Side-chain replacements in a nanobody against a Photobacterium metal-binding protein

The surface that the nanobody covered on its target, a metal-binding protein from Photobacterium, was formed mainly by two helical stretches, with a strand and a loop alongside. It mixed exposed hydrophobic side chains with aspartates, a serine and a lysine. All structures and binding outcomes described here are computational predictions, and none was measured.

Target sequence (possibly one domain of the protein): MNQSIHAHTVLNLLLAEDAEYTLASLKHAVEAEYGEGVRFYTCSQQDLTFDALLSFLLDRQKVVLQGDMITANRERMCSH

Starting nanobody sequence: EVQLVESGGGLVQAGGSLRLSCVASGIDSLSFVMAWYRQPPGNERDWVATITKRNTYYADSVKGRFTVSRDNAKNTLYLQMNSLEPEDTATYYCWDFARNIWGQGTLVTVSS

The predicted pose of the binder on its target:
């Protein structure tokens, strides 16, 4: 199994004080730091692609879209 | 190897409707996250709609008028545009998040 990072890493980027991300710029930032082949895990899932993770986070409203901006939903954050 | 091709654009009167298609080739399936953007003449590309595995999201300017959908068996993303306004005039692009690829665009012109 290749290295994977915890999904909370993405949430932490969105929670940073000066975070201003679109879907495209978030993808760029994550891939610049961790590589285009980066994989993710959560408490219950392993080996997620970024696409699968992002769809999951949006579907569970852990992140939200406001205009073309993506932000973390502090009210929907779950424990690690 | 992967290519997105939009179609369905054209000239339409205000109040009219169009359905855009974005067909993907060279892949087994669309990514979970797909989006539509548009670029009005002389302006920057604007977000229109995003579809995920289970949900859809819309810009405020199109909410209630546009509907994004997909047919995974045909690897096709759709944008149904109703109650079109001259301000909707733009080249419309589809975007595949996982692969970071764009289609060539399809021009929509809405006349008053």
């Amino acid at each position: 199994m290749n290295q994977s990072i915890h999904a909370h890493t993405v949430l932490n980027l969105l929670l940073a004080e000066d975070a201003e991300y679109t879907l495209a710029s978030l993808k760029h930032a994550v891939e610049a730091e961790y590589g285009e082949g980066v994989r993710f895990y959560t408490c219950s899932q392993q080996d997620l692609t970024f696409d699968a993770l992002l769809s999951f986070l949006l579907d569970r409203q852990k992140v939200v879209l406001q205009g073309d901006m993506i932000t973390a939903n502090r009210e929907r954050m779950c424990s690690h | 190897e992967v290519q997105l091709v939009e179609s369905g654009g054209g000239l339409v009167q205000a109040g009219g409707s169009l359905r855009l298609s974005c067909v993907a080739s060279g892949i087994d399936s669309l990514s979970f996250v797909m989006a539509w953007y548009r670029q009005p003449p002389g302006n920057e590309r604007d977000w229109v709609a995003t579809i995920t595995k289970r949900n859809t999201y819309y810009a405020d300017s199109v909410k209630g008028r546009f509907t994004v959908s997909r047919d995974n068996a045909k690897n096709t993303l759709y944008l149904q545009m109703n109650s079109l306004e001259p301000e909707d005039t733009a080249t419309y692009y589809c975007w595949d998040f996982a692969r970071n690829i764009w289609g060539q665009g399809t021009l929509v012109t809405v006349s008053s």

Residues are numbered sequentially along each chain, with no antibody numbering scheme. In the starting model, the binder's CDR1 loop lay against target Asp51 and Ser55, CDR2 reached target Leu58, Asp59 and Leu65, and CDR3 covered the area around target Lys27, Phe50 and Leu54. Every replacement was made in the binder. Each variant was built from and compared with the baseline, meaning the best design up to that point.

1. F32D with R54K left predicted binding essentially unchanged, so the starting design remained the baseline. In CDR1, Phe32 had rested against target Asp51, Ala52 and Ser55, with its backbone hydrogen-bonded to Asp51. Asp32 kept that bond, but lost Ala52 and brought a negative charge close to the negative Asp51. In CDR2, Lys54 reproduced the packing and backbone hydrogen bond that Arg54 had made with target Asp59. Backbone bonds need no particular side chain, which may explain the tolerance.

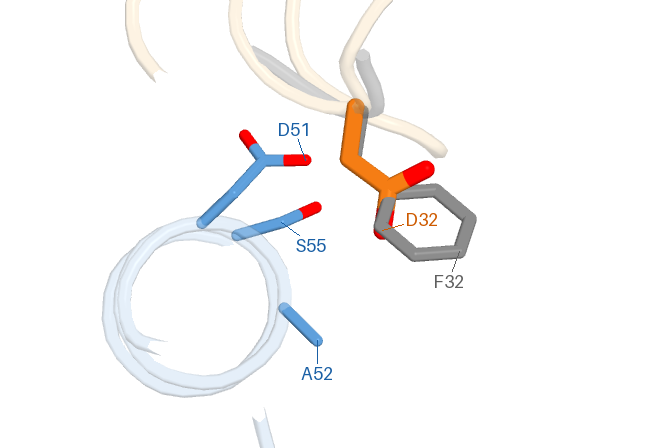
F32D beside target Asp51, Ala52 and Ser55, with the old side chain in gray, the new one in orange and the target's residues in blue. Only one of the repeated predictions is pictured each time, with dashes for its possible hydrogen bonds; the description keeps to bonds found in a majority of the models.

2. When F32D was paired with V33I, computed binding went down, and the variant was set aside. Val33 in CDR1 had touched target Leu54 and Ser55 and made a backbone hydrogen bond to Asp51. The longer Ile33 also reached Leu58, but both positions lost their bonds to Asp51, and Asp32 only grazed Ser55. CDR2 suffered too, losing Thr52's contact with Ser55 and the backbone bonds from Lys53 to Ser55 and Arg54 to Asp59. Since F32D had been tolerated in variant 1, the extra bulk at 33 may have nudged both loops out of place.

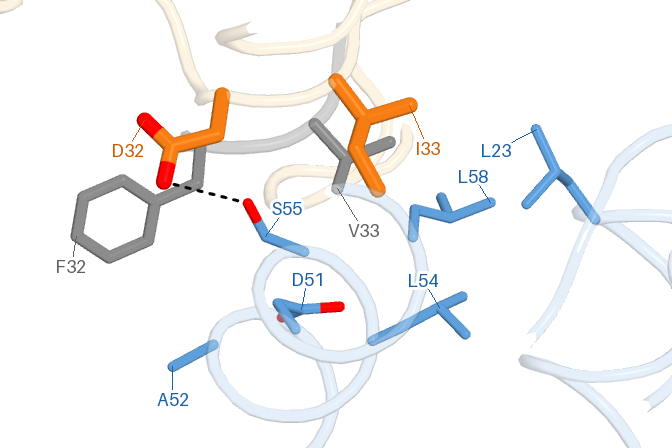
V33I and F32D with target residues including Asp51, Leu54, Ser55 and Leu58.

3. Predicted binding was improved by S31A and N100D, and this variant became the baseline. Position 31 in CDR1 only brushed target Asp51, whether serine or alanine. In CDR3, Asn100 had lain against target Lys27; Asp100 stayed there and added a hydrogen bond to target His28. A carboxylate is a good hydrogen-bond acceptor and complements a nearby lysine, so N100D seemed the likelier contributor, although neither replacement was tested alone.

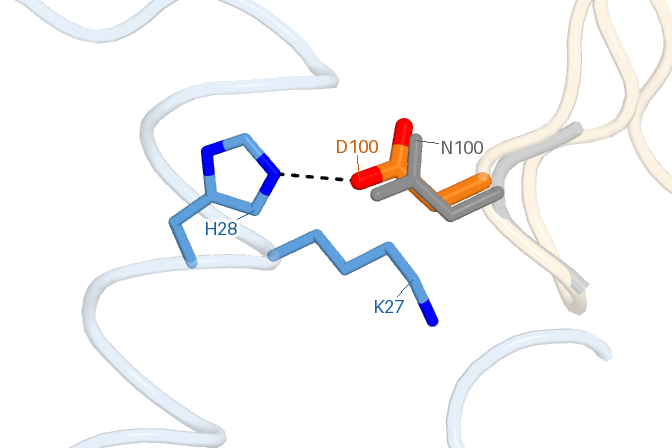
N100D next to target Lys27 and His28.

4. N55R and Y57F, both in CDR2, were together predicted to be helpful and were carried forward. Asn55 had hydrogen-bonded to target Asp59. The longer Arg55 bonded to that residue's backbone and lay along both Asp59 and Gln61, placing a positive charge near an acidic spot. Phe57 gave up the tyrosine's hydrogen bond to the backbone of target Leu58 but still covered Leu58 and Leu65. That leucine pair plausibly suited a purely hydrophobic ring, though the gain could not be divided between the replacements.

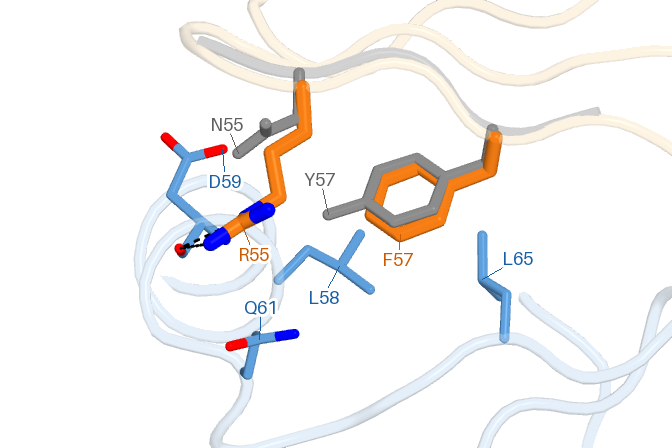
Y57F and N55R with target Leu58, Asp59, Gln61 and Leu65.

5. F32D and R54K, applied to the new baseline, made no appreciable difference to computed binding and were not adopted. As before, Asp32 held the backbone bond to target Asp51 while approaching its like charge and losing Ala52. Lys54 again stood in for arginine at target Asp59. The contacts did not explain why the expected repulsion had so little apparent cost.

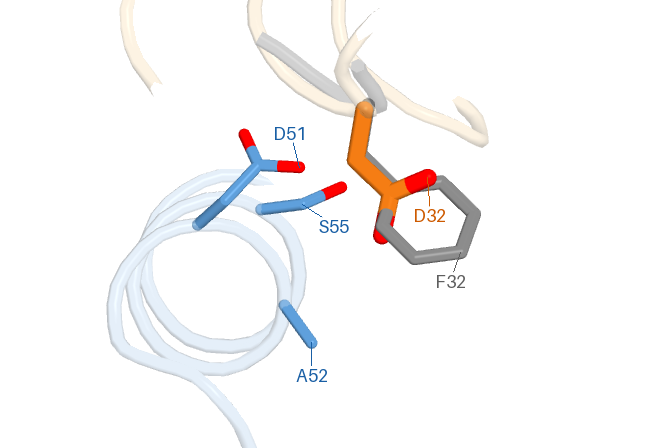
F32D near target Asp51, Ala52 and Ser55.

6. The combination of D28P and R54K was predicted to be harmless, and the baseline stayed as it was. Binder position 28 in CDR1 had no lasting contact with the target as either aspartate or proline. Lys54 preserved the backbone bond and packing at target Asp59, as might be expected when one long, positive side chain replaces another.

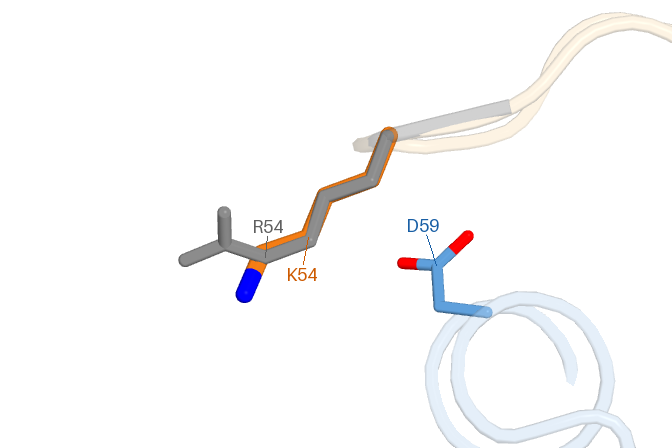
R54K beside target Asp59.

7. With L30M and F32D, predicted binding was about the same, and neither was kept at this point. Neither leucine nor methionine at CDR1 position 30 engaged the target steadily. Asp32 once more retained its backbone bond to target Asp51 and its contact with Ser55, despite the neighbouring negative charge. This suggested that backbone placement mattered more at 32 than the aromatic ring did.

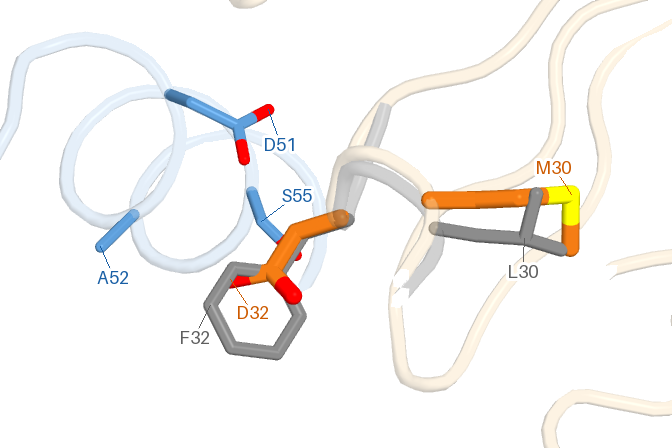
F32D and L30M, shown with target Asp51, Ala52 and Ser55.

8. F32Y, V33F, F97W and A98R sent computed binding sharply down, and the variant was dropped. It could not be placed reliably on the target, so its contacts were unknown. In the baseline, Phe32 and Val33 had fitted against the helix carrying target Asp51. In CDR3, Phe97 had nestled among target Lys27, Phe50, Asp51 and Leu54, and both it and Ala98 had made backbone bonds to Lys27. All four replacements added bulk, making crowding a reasonable guess, but no single one could be blamed.

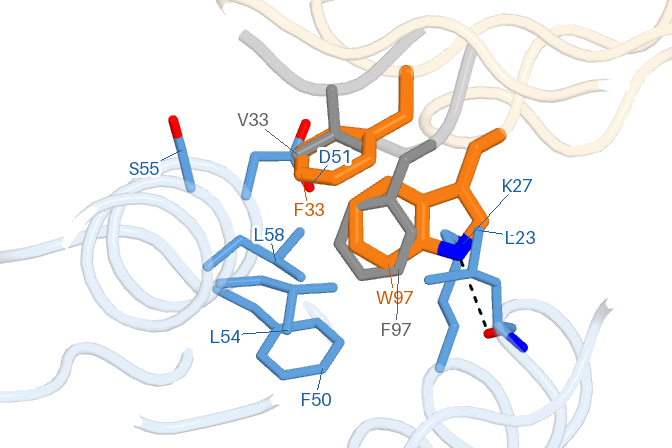
F97W and V33F with target residues including Lys27, Phe50, Leu54 and Ser55.

9. Computed binding went up with D28P, L30M, T52S and R54K, and all four entered the baseline. Pro28 and Met30 made no steady target contacts, and Lys54 behaved as before. In CDR2, Ser52 kept the threonine's hydrogen bond to target Asp59 and its contacts with Ser55 and Leu58. Nearby, binder Lys53 gained packing against Ser55, and framework Trp47 reached target Leu65. Removing a methyl group at 52 may have let the binder settle closer. The other three replacements had appeared in neutral variants, which pointed toward T52S without isolating it.

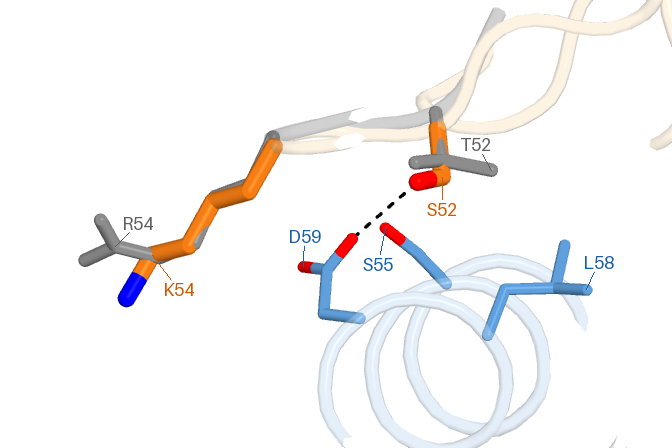
T52S and R54K with target Ser55, Leu58 and Asp59.

10. The set F32Y, V33Y, S52N and D100I was predicted to be very harmful and was discarded. No trustworthy binding arrangement emerged. Tyrosine at 33 was far larger than the valine that had fitted against target Leu54 and Ser55, and Asn52 enlarged the serine that had bonded to Asp59. Ile100 could not supply the aspartate's side-chain bond to target His28. Any of these, or the added hydroxyl at 32, might have contributed.

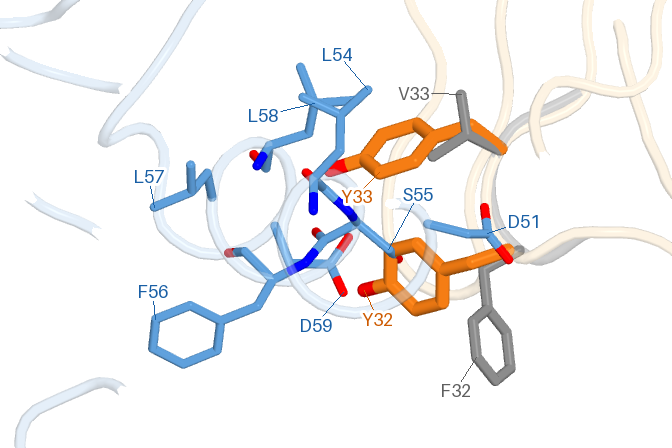
V33Y and F32Y, with the variant laid onto the earlier design's pose, near target residues including Asp51, Leu54, Ser55 and Leu58.

11. Restoring two starting residues through S52T and R55N reduced predicted binding, so Ser52 and Arg55 stayed. Thr52 made the same contacts as serine, but binder Lys53 no longer packed against target Ser55. Asn55 still hydrogen-bonded to target Asp59, yet lacked the arginine's packing on Asp59 and Gln61 and the hydrogen bond to Gln61 that it made in this baseline. The result agreed with variants 4 and 9, without separating the two positions.

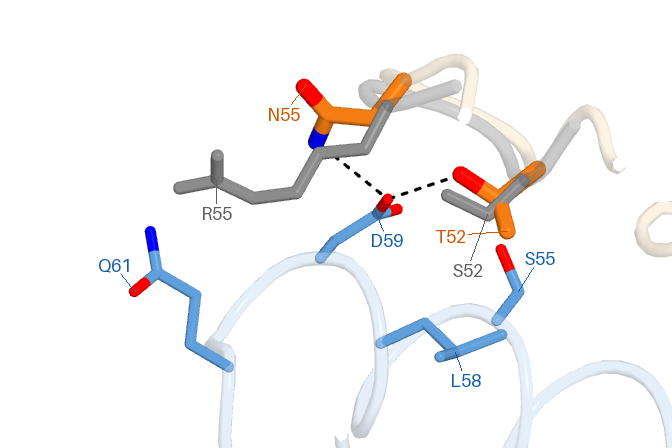
S52T and R55N with target Ser55, Leu58, Asp59 and Gln61.

12. F32M with F97Q lowered computed binding, and the baseline was retained. Met32 matched the phenylalanine's contacts with target Asp51, Ala52 and Ser55. Gln97 still touched target Phe50 and Leu54 and formed a hydrogen bond to Asp51, but lost both the packing and the backbone bond at Lys27. Binder Asp100 also slipped off Lys27, and Lys53 lost its packing on Ser55. The changes suggested that a polar bond was poor compensation for an aromatic ring in this partly hydrophobic spot.

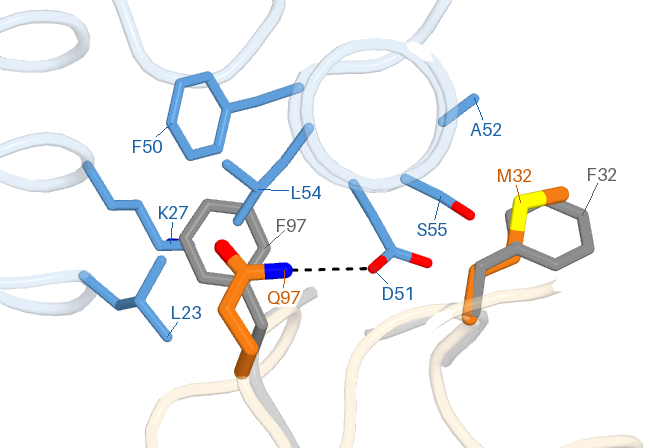
F97Q and F32M among target residues including Lys27, Phe50, Asp51, Leu54 and Ser55.

13. After F32I, T50S, S52V and F57Y, predicted binding was greatly reduced, and none was adopted. Ile32 lost target Ser55, the smaller Ser50 in CDR2 lost Leu65, and Tyr57 lost Leu58. Val52, having no hydroxyl, gave up the hydrogen bond to Asp59. Binder Val33's contact and Lys53's backbone bond with Ser55 also disappeared, as did Trp47's contact with Leu65. Lys53 and Arg55 did gain salt bridges to target Asp59, but these apparently could not offset the widespread loss of close fit.

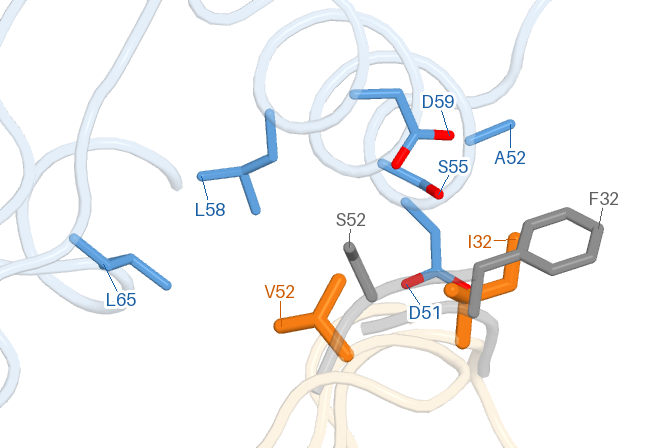
F32I and S52V with target residues including Asp51, Ser55, Leu58 and Asp59.

14. A large fall in computed binding followed T50I, K53H, F57L and F97R, and the baseline stood. The variant's position on the target was too uncertain to read contacts from. The CDR2 replacements altered residues that had covered target Ser55, Leu58 and Leu65. Arg97 would have brought a positive charge to the hydrophobic Phe50 and Leu54, close to the positive Lys27. That seemed a poor match, though it was only one possible cause.

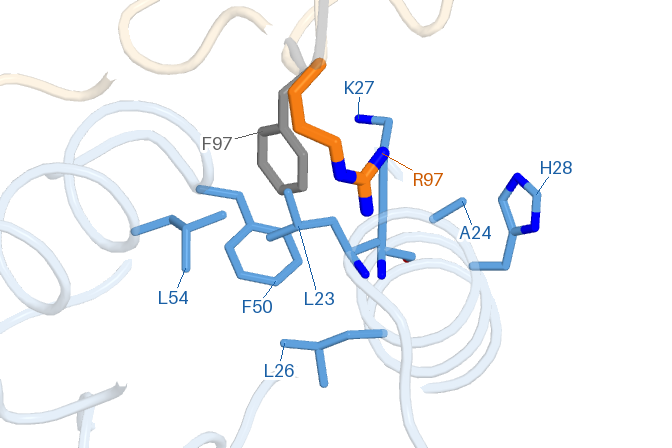
F97R, with the variant laid onto the earlier design's pose, near target residues including Leu23, Lys27, Phe50 and Leu54.

15. F32D, S52T, K54G and R55N were jointly predicted to be harmful and were not carried forward. Asp32 kept its backbone bond to target Asp51, again near the like charge, but lost Ala52 and Ser55. Gly54 retained the backbone bond to Asp59 without the lysine's packing, while Asn55 left Gln61 and hardly reached Asp59. Thr52 held its contacts, but binder Lys53 again lost its packing on Ser55. Because S52T and R55N had already lowered predicted binding in variant 11, the cost of the other two remained unclear.

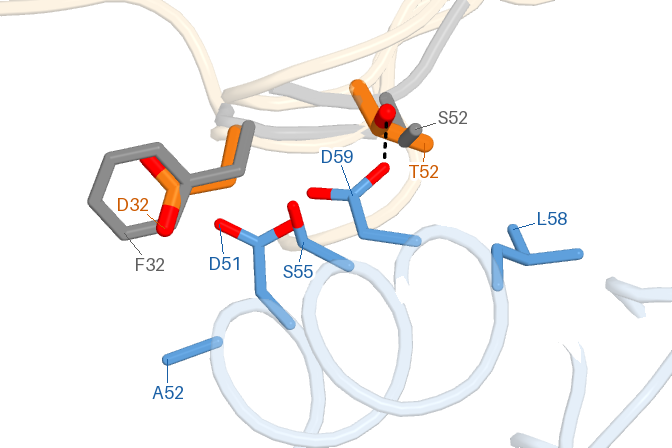
F32D and S52T with target Asp51, Ala52, Ser55, Leu58 and Asp59.

16. With T50W, K54R, F97P and D100I, predicted binding dropped steeply, and the variant was rejected. No dependable complex was obtained. Trp50 was much bulkier than the threonine that had met target Leu65. Pro97 removed the aromatic ring and constrained a backbone that had bonded to target Lys27, while Ile100 removed the carboxylate near His28. Arginine at 54 had been acceptable earlier, so suspicion fell on the other three.

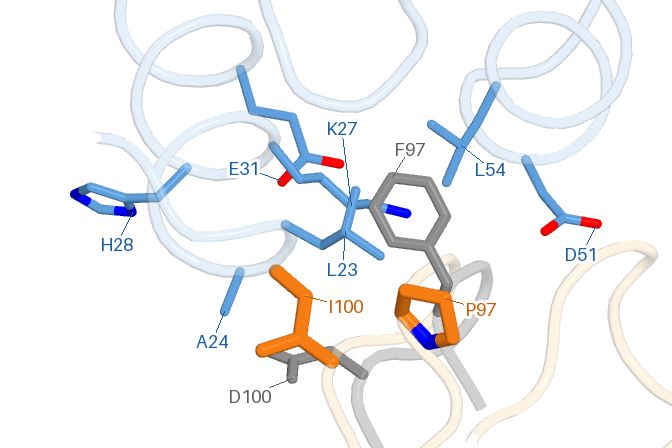
F97P and D100I near target residues including Lys27, His28, Asp51 and Leu54.

The best design overall was variant 9, carrying D28P, L30M, S31A, T52S, R54K, N55R, Y57F and N100D. Its predicted binding was greatly improved over the start, and its interface was modelled with confidence.

Final nanobody sequence: EVQLVESGGGLVQAGGSLRLSCVASGIPSMAFVMAWYRQPPGNERDWVATISKKRTFYADSVKGRFTVSRDNAKNTLYLQMNSLEPEDTATYYCWDFARDIWGQGTLVTVSS

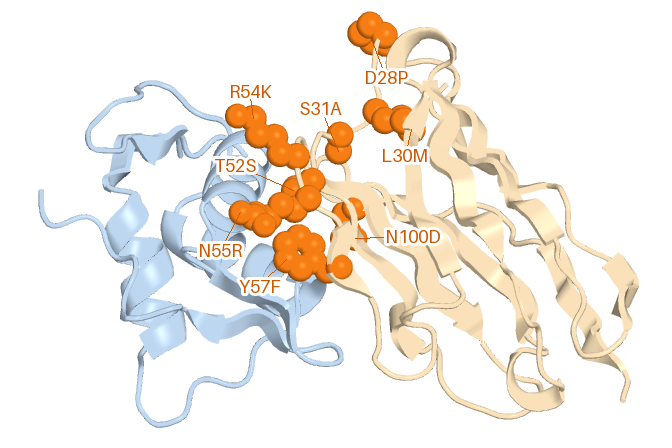
The whole final complex, with the target in pale blue, the binder in pale orange and the side chains that differ from the start as orange spheres.

For this target, the predictions favored hydrophobic cover bordered by well-placed polar groups. Binder Phe97 suited the spot by target Phe50 and Leu54, and compact Val33 fitted against Leu54 and Ser55. Phe57 covered target Leu58 and Leu65, joined at Leu65 by Thr50 and Trp47. Trp95, never varied, covered target Leu23 and Ala24. Around target Asp59, the preferred combination was a small hydroxyl-bearing residue at 52, lysine or arginine at 54, and an arginine at 55 long enough to reach Gln61. Near target Lys27 and His28, it was aspartate at 100.

Backbone hydrogen bonds from binder positions 32, 33, 53, 54, 97 and 98 ran through the favored interface, while the side chains at 28, 30 and 32 showed some latitude. The predictions argued against enlarging position 33, abandoning phenylalanine at 97, or trading close packing for salt bridges. Because replacements were always tested in groups, these preferences remained inferences about individual positions.